Mutating a minibinder against a bacterial rhodanese

The target was a bacterial rhodanese: MASTWHEQQERREMTAPDDRPINEDWERRPSDVARKLAAGDDFVLIDCRRPDELEIASLPWNEHVPLQELSSQLEKLAPYEDDEVIVYCHHGVRSLNFVAILREAGFENAWSMAGGIDRWSQQIDDSIPTY

The starting binder was: QSDRERAEEILEKIREALENDDAEASVNAAAEMARLVRETKGSKEIVEIARKGLELMLEAFDRRGL

Structure prediction before any mutation:
């Protein structure tokens, strides 16, 4: 018979498409990023996760800069100041802070991918493992 | 005030902002630190203090971002 109400609620939340609102001033949707990748659009994708997380899965990033290394890597990122830059992490929290720091440093076209690679796994490509 | 002293003050702003759950203040202080790193042309001493600040932020995210 049907599972408990609580279990049904959890399953619905786990399998439902993620239509949560995003902060349009700071974020790009995973679907927007996927469209840009498929079209070959000119943008820079930064993975700001720890190195060990890359072993699990990754998107086709252009630069890997863990958040704690941002200060030491700013000079290497300077050539991208005028580019569209999209940053992602696991859940979108680290990358949102990464972007806020980038914008204060002069990267006016920097964005965080909402929900990170976890939401990407749910919405775009379910072959990417969650963790 | 020396560059090191400025960096340590900014690091303390980060700690205080995180303790107070003030996300805006912590991001602003981290951005201030990033500017100092640039002003000092990536001085190893300043970069290491900046790294400590970002590590504090990561630790706070880990406690909450689960």
């Amino acid at each position: 018979m049907a599972s408990t109400w609580h279990e049904q609620q959890e399953r619905r939340e786990m399998t439902a498409p993620d239509d949560r609102p995003i902060n349009e001033d700071w974020e790009r949707r995973p679907s927007d990023v996927a469209r840009k990748l498929a079209a070959g659009d000119d943008f820079v994708l930064i993975d700001c996760r720890r190195p060990d997380e890359l072993e699990i899965a990754s998107l086709p990033w252009n630069e890997h800069v863990p958040l704690q290394e941002l200060s030491s890597q700013l000079e290497k990122l300077a050539p991208y100041e005028d580019d569209e830059v999209i940053v992602y992490c696991h859940h979108g929290v680290r990358s949102l802070n990464f972007v806020a720091i980038l914008r204060e440093a002069g990267f006016e076209n920097a964005w965080s991918m909402a929900g990170g690679i976890d939401r990407w796994s749910q919405q775009i490509d379910d072959s990417i493992p969650t963790y | 005030q020396s560059d090191r002293e400025r960096a340590e003050e900014i690091l303390e702003k980060i700690r205080e902002a995180l303790e107070n759950d003030d996300a805006e203040a912590s991001v602003n202080a981290a951005a201030e630190m990033a500017r100092l790193v640039r002003e000092t042309k990536g001085s190893k001493e300043i970069v290491e203090i900046a790294r400590k600040g970002l590590e504090l932020m990561l630790e706070a995210f880990d406690r909450r971002g689960l």

All structures and outcomes here came from computation, not from measurement.

The first variant changed E to W at position 55, in the binder's third helix, where glutamate rested against target Q68. The mutation was predicted to weaken binding. Tryptophan still met Q68, and binder A34 gained packing on target I101, but binder V47 and F61 lost their contacts with target S72 and N97, respectively. The bulky ring may have shifted the helix. The starting design remained the parent, the best design so far.

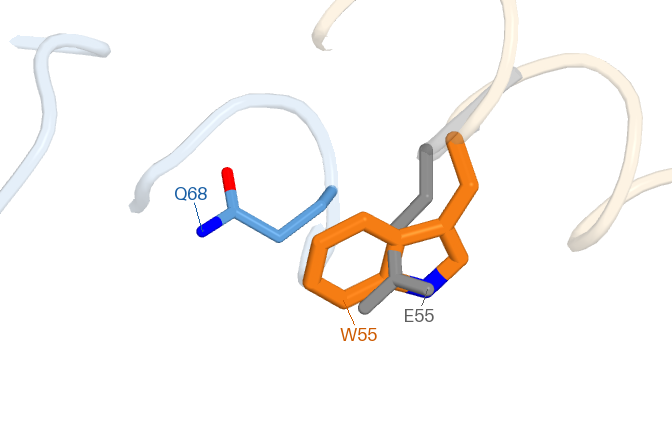
E to W at position 55 beside target Q68, with the old side chain gray, the new one orange and target residues blue. Each close-up shows one of several predicted models, with close polar atoms joined by dashes; the description keeps to bonds found in a majority of the models.

A to G at position 34, in the second helix, removed a methyl group that only grazed target L74 and I101. The predicted effect was large and positive, and this variant became the parent. Glycine itself made little contact, but target N97 gained hydrogen bonds from binder S26 and the V27 backbone, plus packing from binder A30. Losing the methyl probably let the helix settle closer.

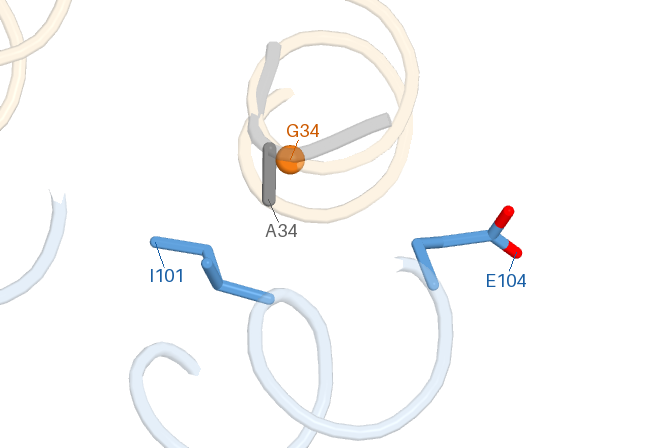
A to G at position 34 near target I101 and E104, with the old binder laid onto the new pose.

One turn along, V to A at position 37 shortened a side chain that lightly touched target S71 and L74. Predicted binding fell sharply. Alanine had no steady contact, suggesting that even valine's light touch usefully filled space.

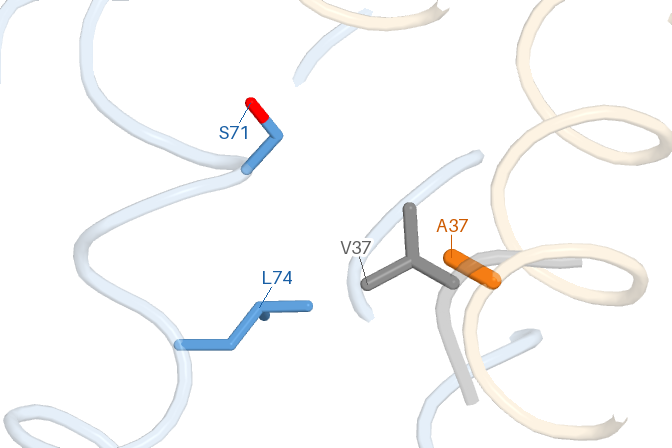
V to A at position 37, with target S71 and L74.

L to F at position 54 replaced a third-helix leucine nestled against target L67, Q68 and I101. This was predicted to weaken binding greatly. The ring met target S71 and I101, while binder S26, V27 and A30 lost their hold on target N97. The larger, stiffer group probably wedged the surfaces apart.

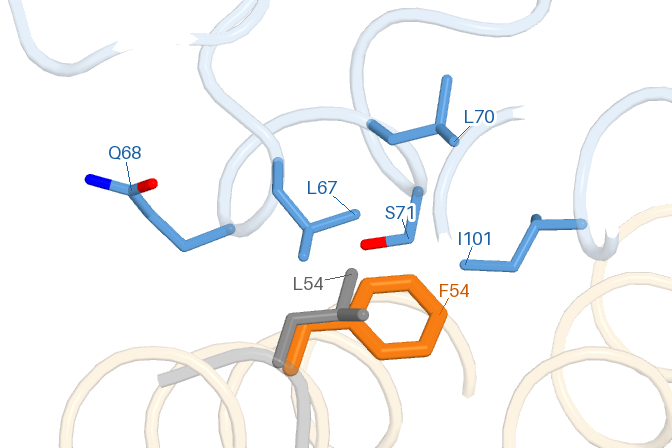
L to F at position 54 among target L67, Q68, L70, S71 and I101.

In the second helix, binder R38 hydrogen-bonded to the backbone of target E104 and lay against A105. Changing R to M at position 38 had a strongly negative predicted effect. The variant could not be placed reliably on the target, perhaps because methionine's side chain cannot donate that hydrogen bond.

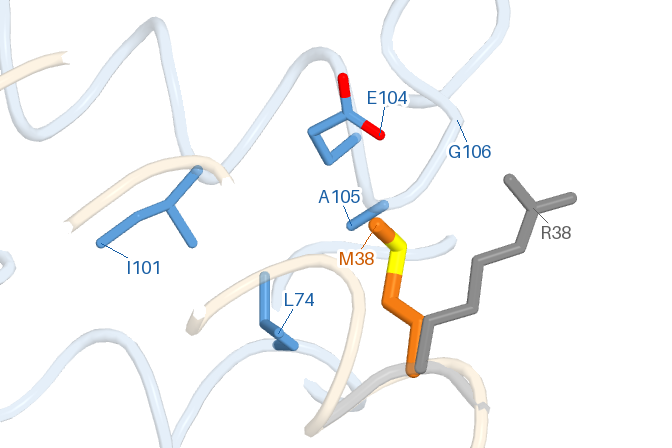
R to M at position 38, laid onto the parent's pose near target E104, A105 and G106.

R to Q at position 38 offered the same target residues, E104 and A105, a neutral amide. It too was predicted to weaken binding greatly, and its placement was uncertain. Glutamine can donate hydrogen bonds, so arginine's reach or charge probably mattered as well.

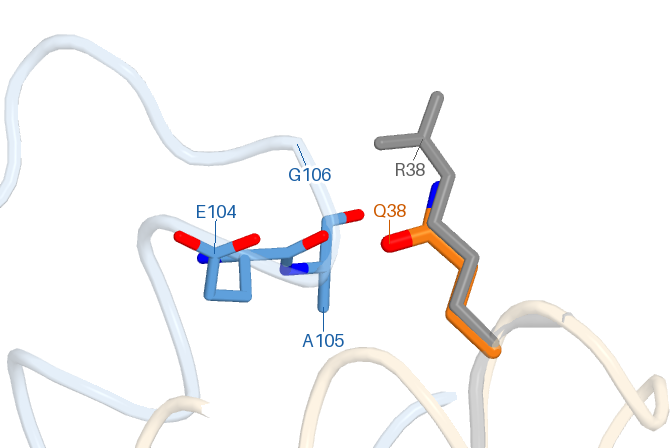
R to Q at position 38, overlaid on the parent's pose beside target E104, A105 and G106.

A to V at position 30 enlarged a second-helix residue that sat against target N97 and I101. Modelled binding became much weaker. Valine touched target A100 and I101, and the backbone hydrogen bonds from binder V27 to target N97 and from binder V47 to target S71 disappeared. The branched side chain seemed too large for the close fit.

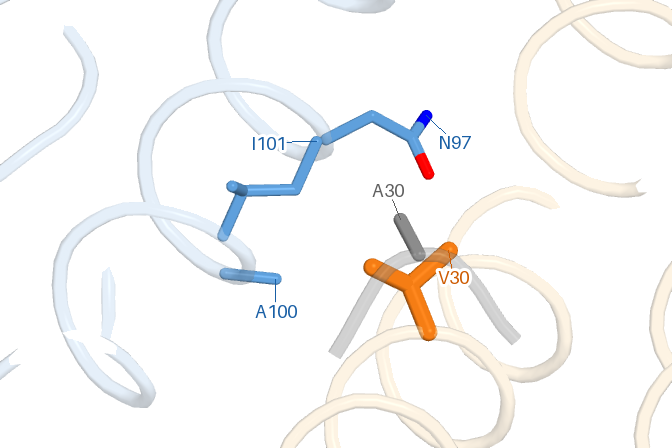
A to V at position 30, with target N97, A100 and I101.

S to T at position 26 added a methyl to the second-helix serine that hydrogen-bonded to target N97. The predicted effect was strongly negative, and no dependable pose emerged. Threonine kept a hydroxyl, so its branch may have crowded the site or turned that hydroxyl away.

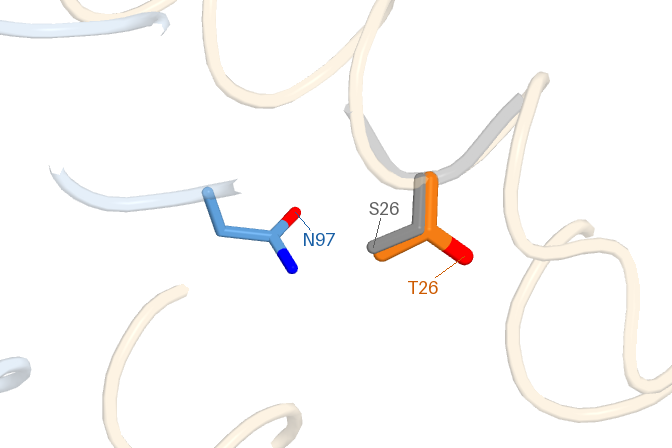
S to T at position 26, laid onto the parent's pose beside target N97.

F to N at position 61 exchanged a third-helix ring, which covered target V93, R94 and N97, for a small amide. This was predicted to weaken binding substantially. The binder's placement became doubtful, plausibly because asparagine could not supply the ring's broad nonpolar surface.

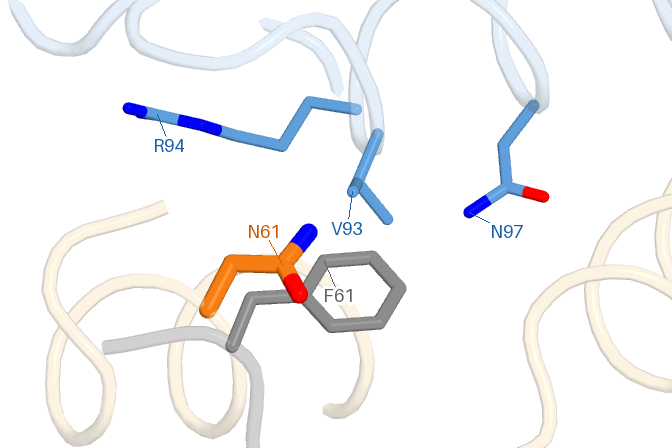
F to N at position 61, with target V93, R94 and N97.

S to Y at position 26 put a phenol in place of the serine bonded to target N97. Predicted binding dropped steeply, with no reliable pose. Together with the threonine result, this suggested that a hydroxyl served here only on a very small side chain.

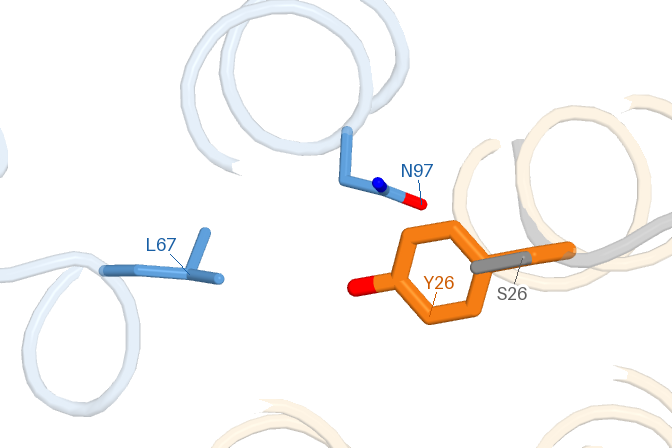
S to Y at position 26, overlaid on the parent's pose near target L67 and N97.

M to G at position 57 removed a third-helix side chain that leaned on target N97. The predicted effect was large and negative. The binder adopted a different pose, in which glycine hardly reached N97. Lost packing and a more flexible helix could both have contributed.

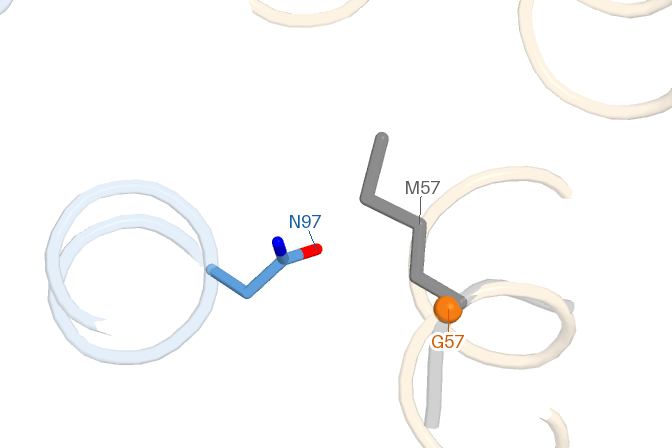
M to G at position 57 near target N97, with the old binder laid onto the new pose.

A to M at position 31 lengthened a second-helix residue tucked against target A100 and E104. The variant was expected to bind far more weakly, and its position on the target was unresolved. There was probably too little room for methionine.

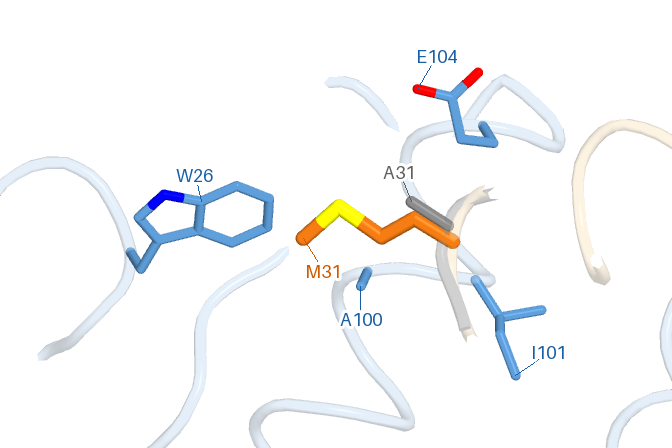
A to M at position 31, laid onto the parent's pose near target W26, A100, I101 and E104.

M to T at position 57 replaced the methionine on target N97 with a short, branched residue. This was predicted to weaken binding markedly. Threonine only brushed N97, which also lost its links to binder V27 and A30, and binder L66 left target H91. As with glycine, insufficient reach was a likely cause.

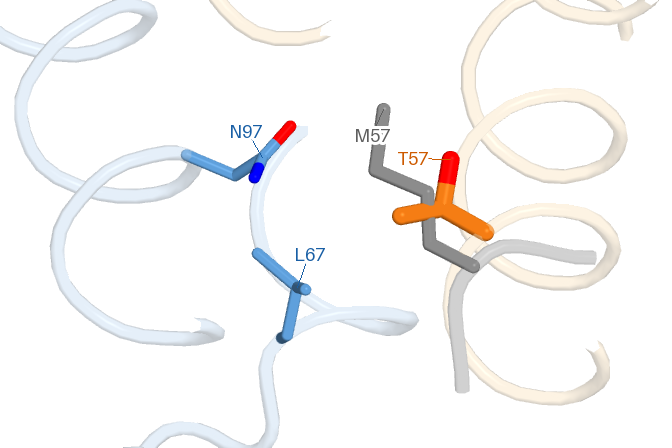
M to T at position 57, with target L67 and N97.

L to A at position 56 trimmed a third-helix residue that had no consistent target contact. The mutation was predicted to strengthen binding, and it joined G34 in the new parent. Alanine made no steady contact either, so the contacts did not explain the gain.

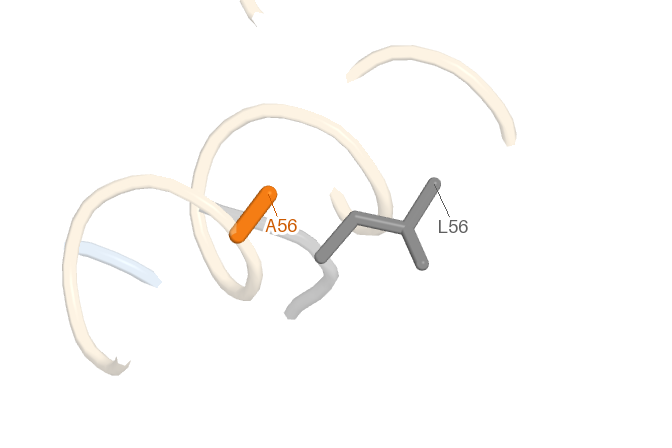
L to A at position 56, with no target residue close enough to be drawn.

R to K at position 51 altered a third-helix residue that formed a salt bridge with target E69 and a hydrogen bond with S72. The predicted effect was about neutral, and the parent was kept. Lysine retained only the salt bridge, suggesting that the hydrogen bond was dispensable.

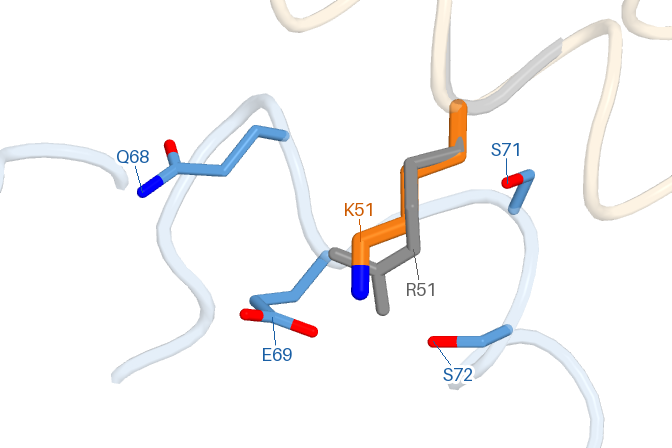
R to K at position 51, with target Q68, E69, S71 and S72.

L to Q at position 58 placed a polar group in the third helix, where leucine touched target R50 and Q68. Predicted binding was essentially unchanged, so leucine stayed. Glutamine still lay against R50, which may have sufficed, although binder R51 lost its salt bridge to target E69.

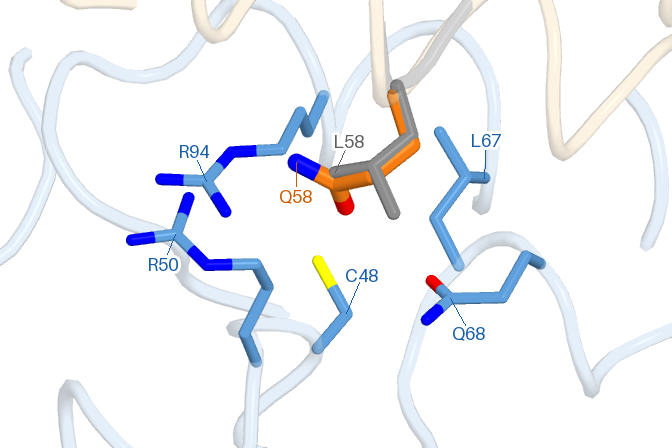
L to Q at position 58 among target C48, R50, L67, Q68 and R94.

R to L at position 64 removed a charge late in the third helix, where arginine had no lasting target contact. The predicted effect was strongly negative. Leucine had none either, but binder V27 lost its contacts with target L96 and N97, and binder L58 moved from target R50 toward L67 and R94. The effect appeared indirect, and its cause was unclear.

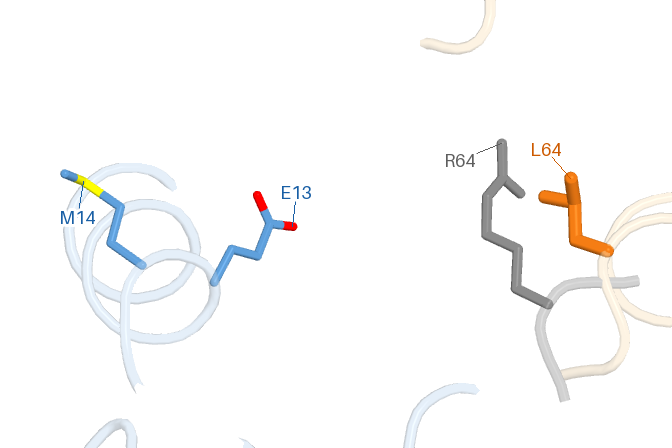
R to L at position 64, with target E13 and M14.

G to E at position 34 introduced an acidic side chain where glycine skimmed target I101 and E104. This was predicted to weaken binding severely, and no trustworthy pose was found. Crowding was the likely cause, perhaps compounded by repulsion from E104.

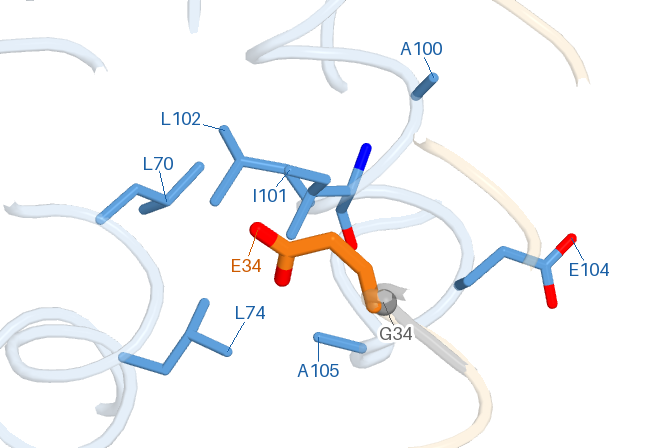
G to E at position 34, laid onto the parent's pose near target L74, I101, E104 and A105.

G to A at position 34 restored the starting residue at that same light contact with target I101 and E104. Modelled binding was much weaker. Alanine pressed on both, but binder V27 and A30 lost their links to target N97, and binder V47 lost its backbone hydrogen bond to target S71. Even one methyl apparently held the helix away.

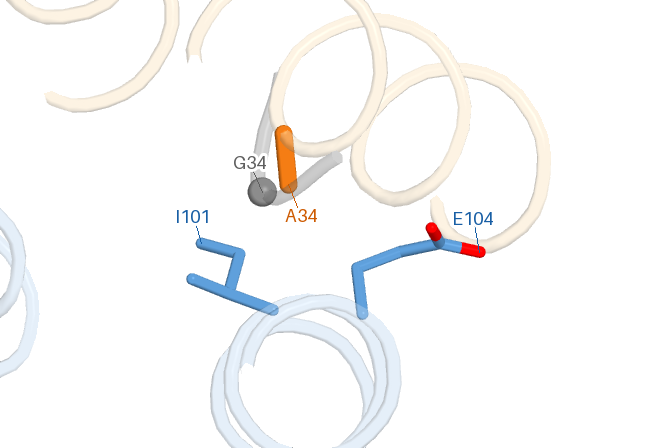
G to A at position 34, with target I101 and E104.

The best design carried A to G at position 34 and L to A at position 56. Its interface was modelled with confidence, and it was predicted to bind far more strongly than the starting binder.

Its sequence was: QSDRERAEEILEKIREALENDDAEASVNAAAEMGRLVRETKGSKEIVEIARKGLEAMLEAFDRRGL

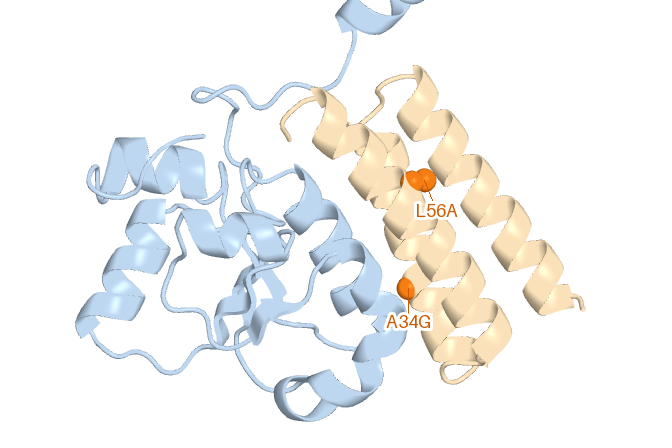
The final complex, with the target pale blue, the binder pale orange and side chains that differ from the start as orange spheres.

The predictions favored small residues where the binder's second helix crossed target N97, A100, I101 and E104: serine at 26, alanine at 30 and 31, and glycine at 34. This close fit seemed to let binder S26 and the V27 backbone hydrogen-bond to target N97. Farther along, they favored valine at 37 against target L74 and the long, charged arginine at 38 against target A105.

On the third helix, the predictions favored nonpolar side chains of fitting shape: leucine at 54 against target L67, Q68 and I101, methionine at 57 reaching target N97, and phenylalanine at 61 over target V93, R94 and N97. Lysine at 51 and glutamine at 58 were tolerated, while alanine at 56 and arginine at 64 were preferred without steady target contact. The changes to avoid, by these predictions, were added bulk at 26, 30, 31 or 34, large rings at 54 or 55, and shorter side chains at 37, 38, 57 or 61.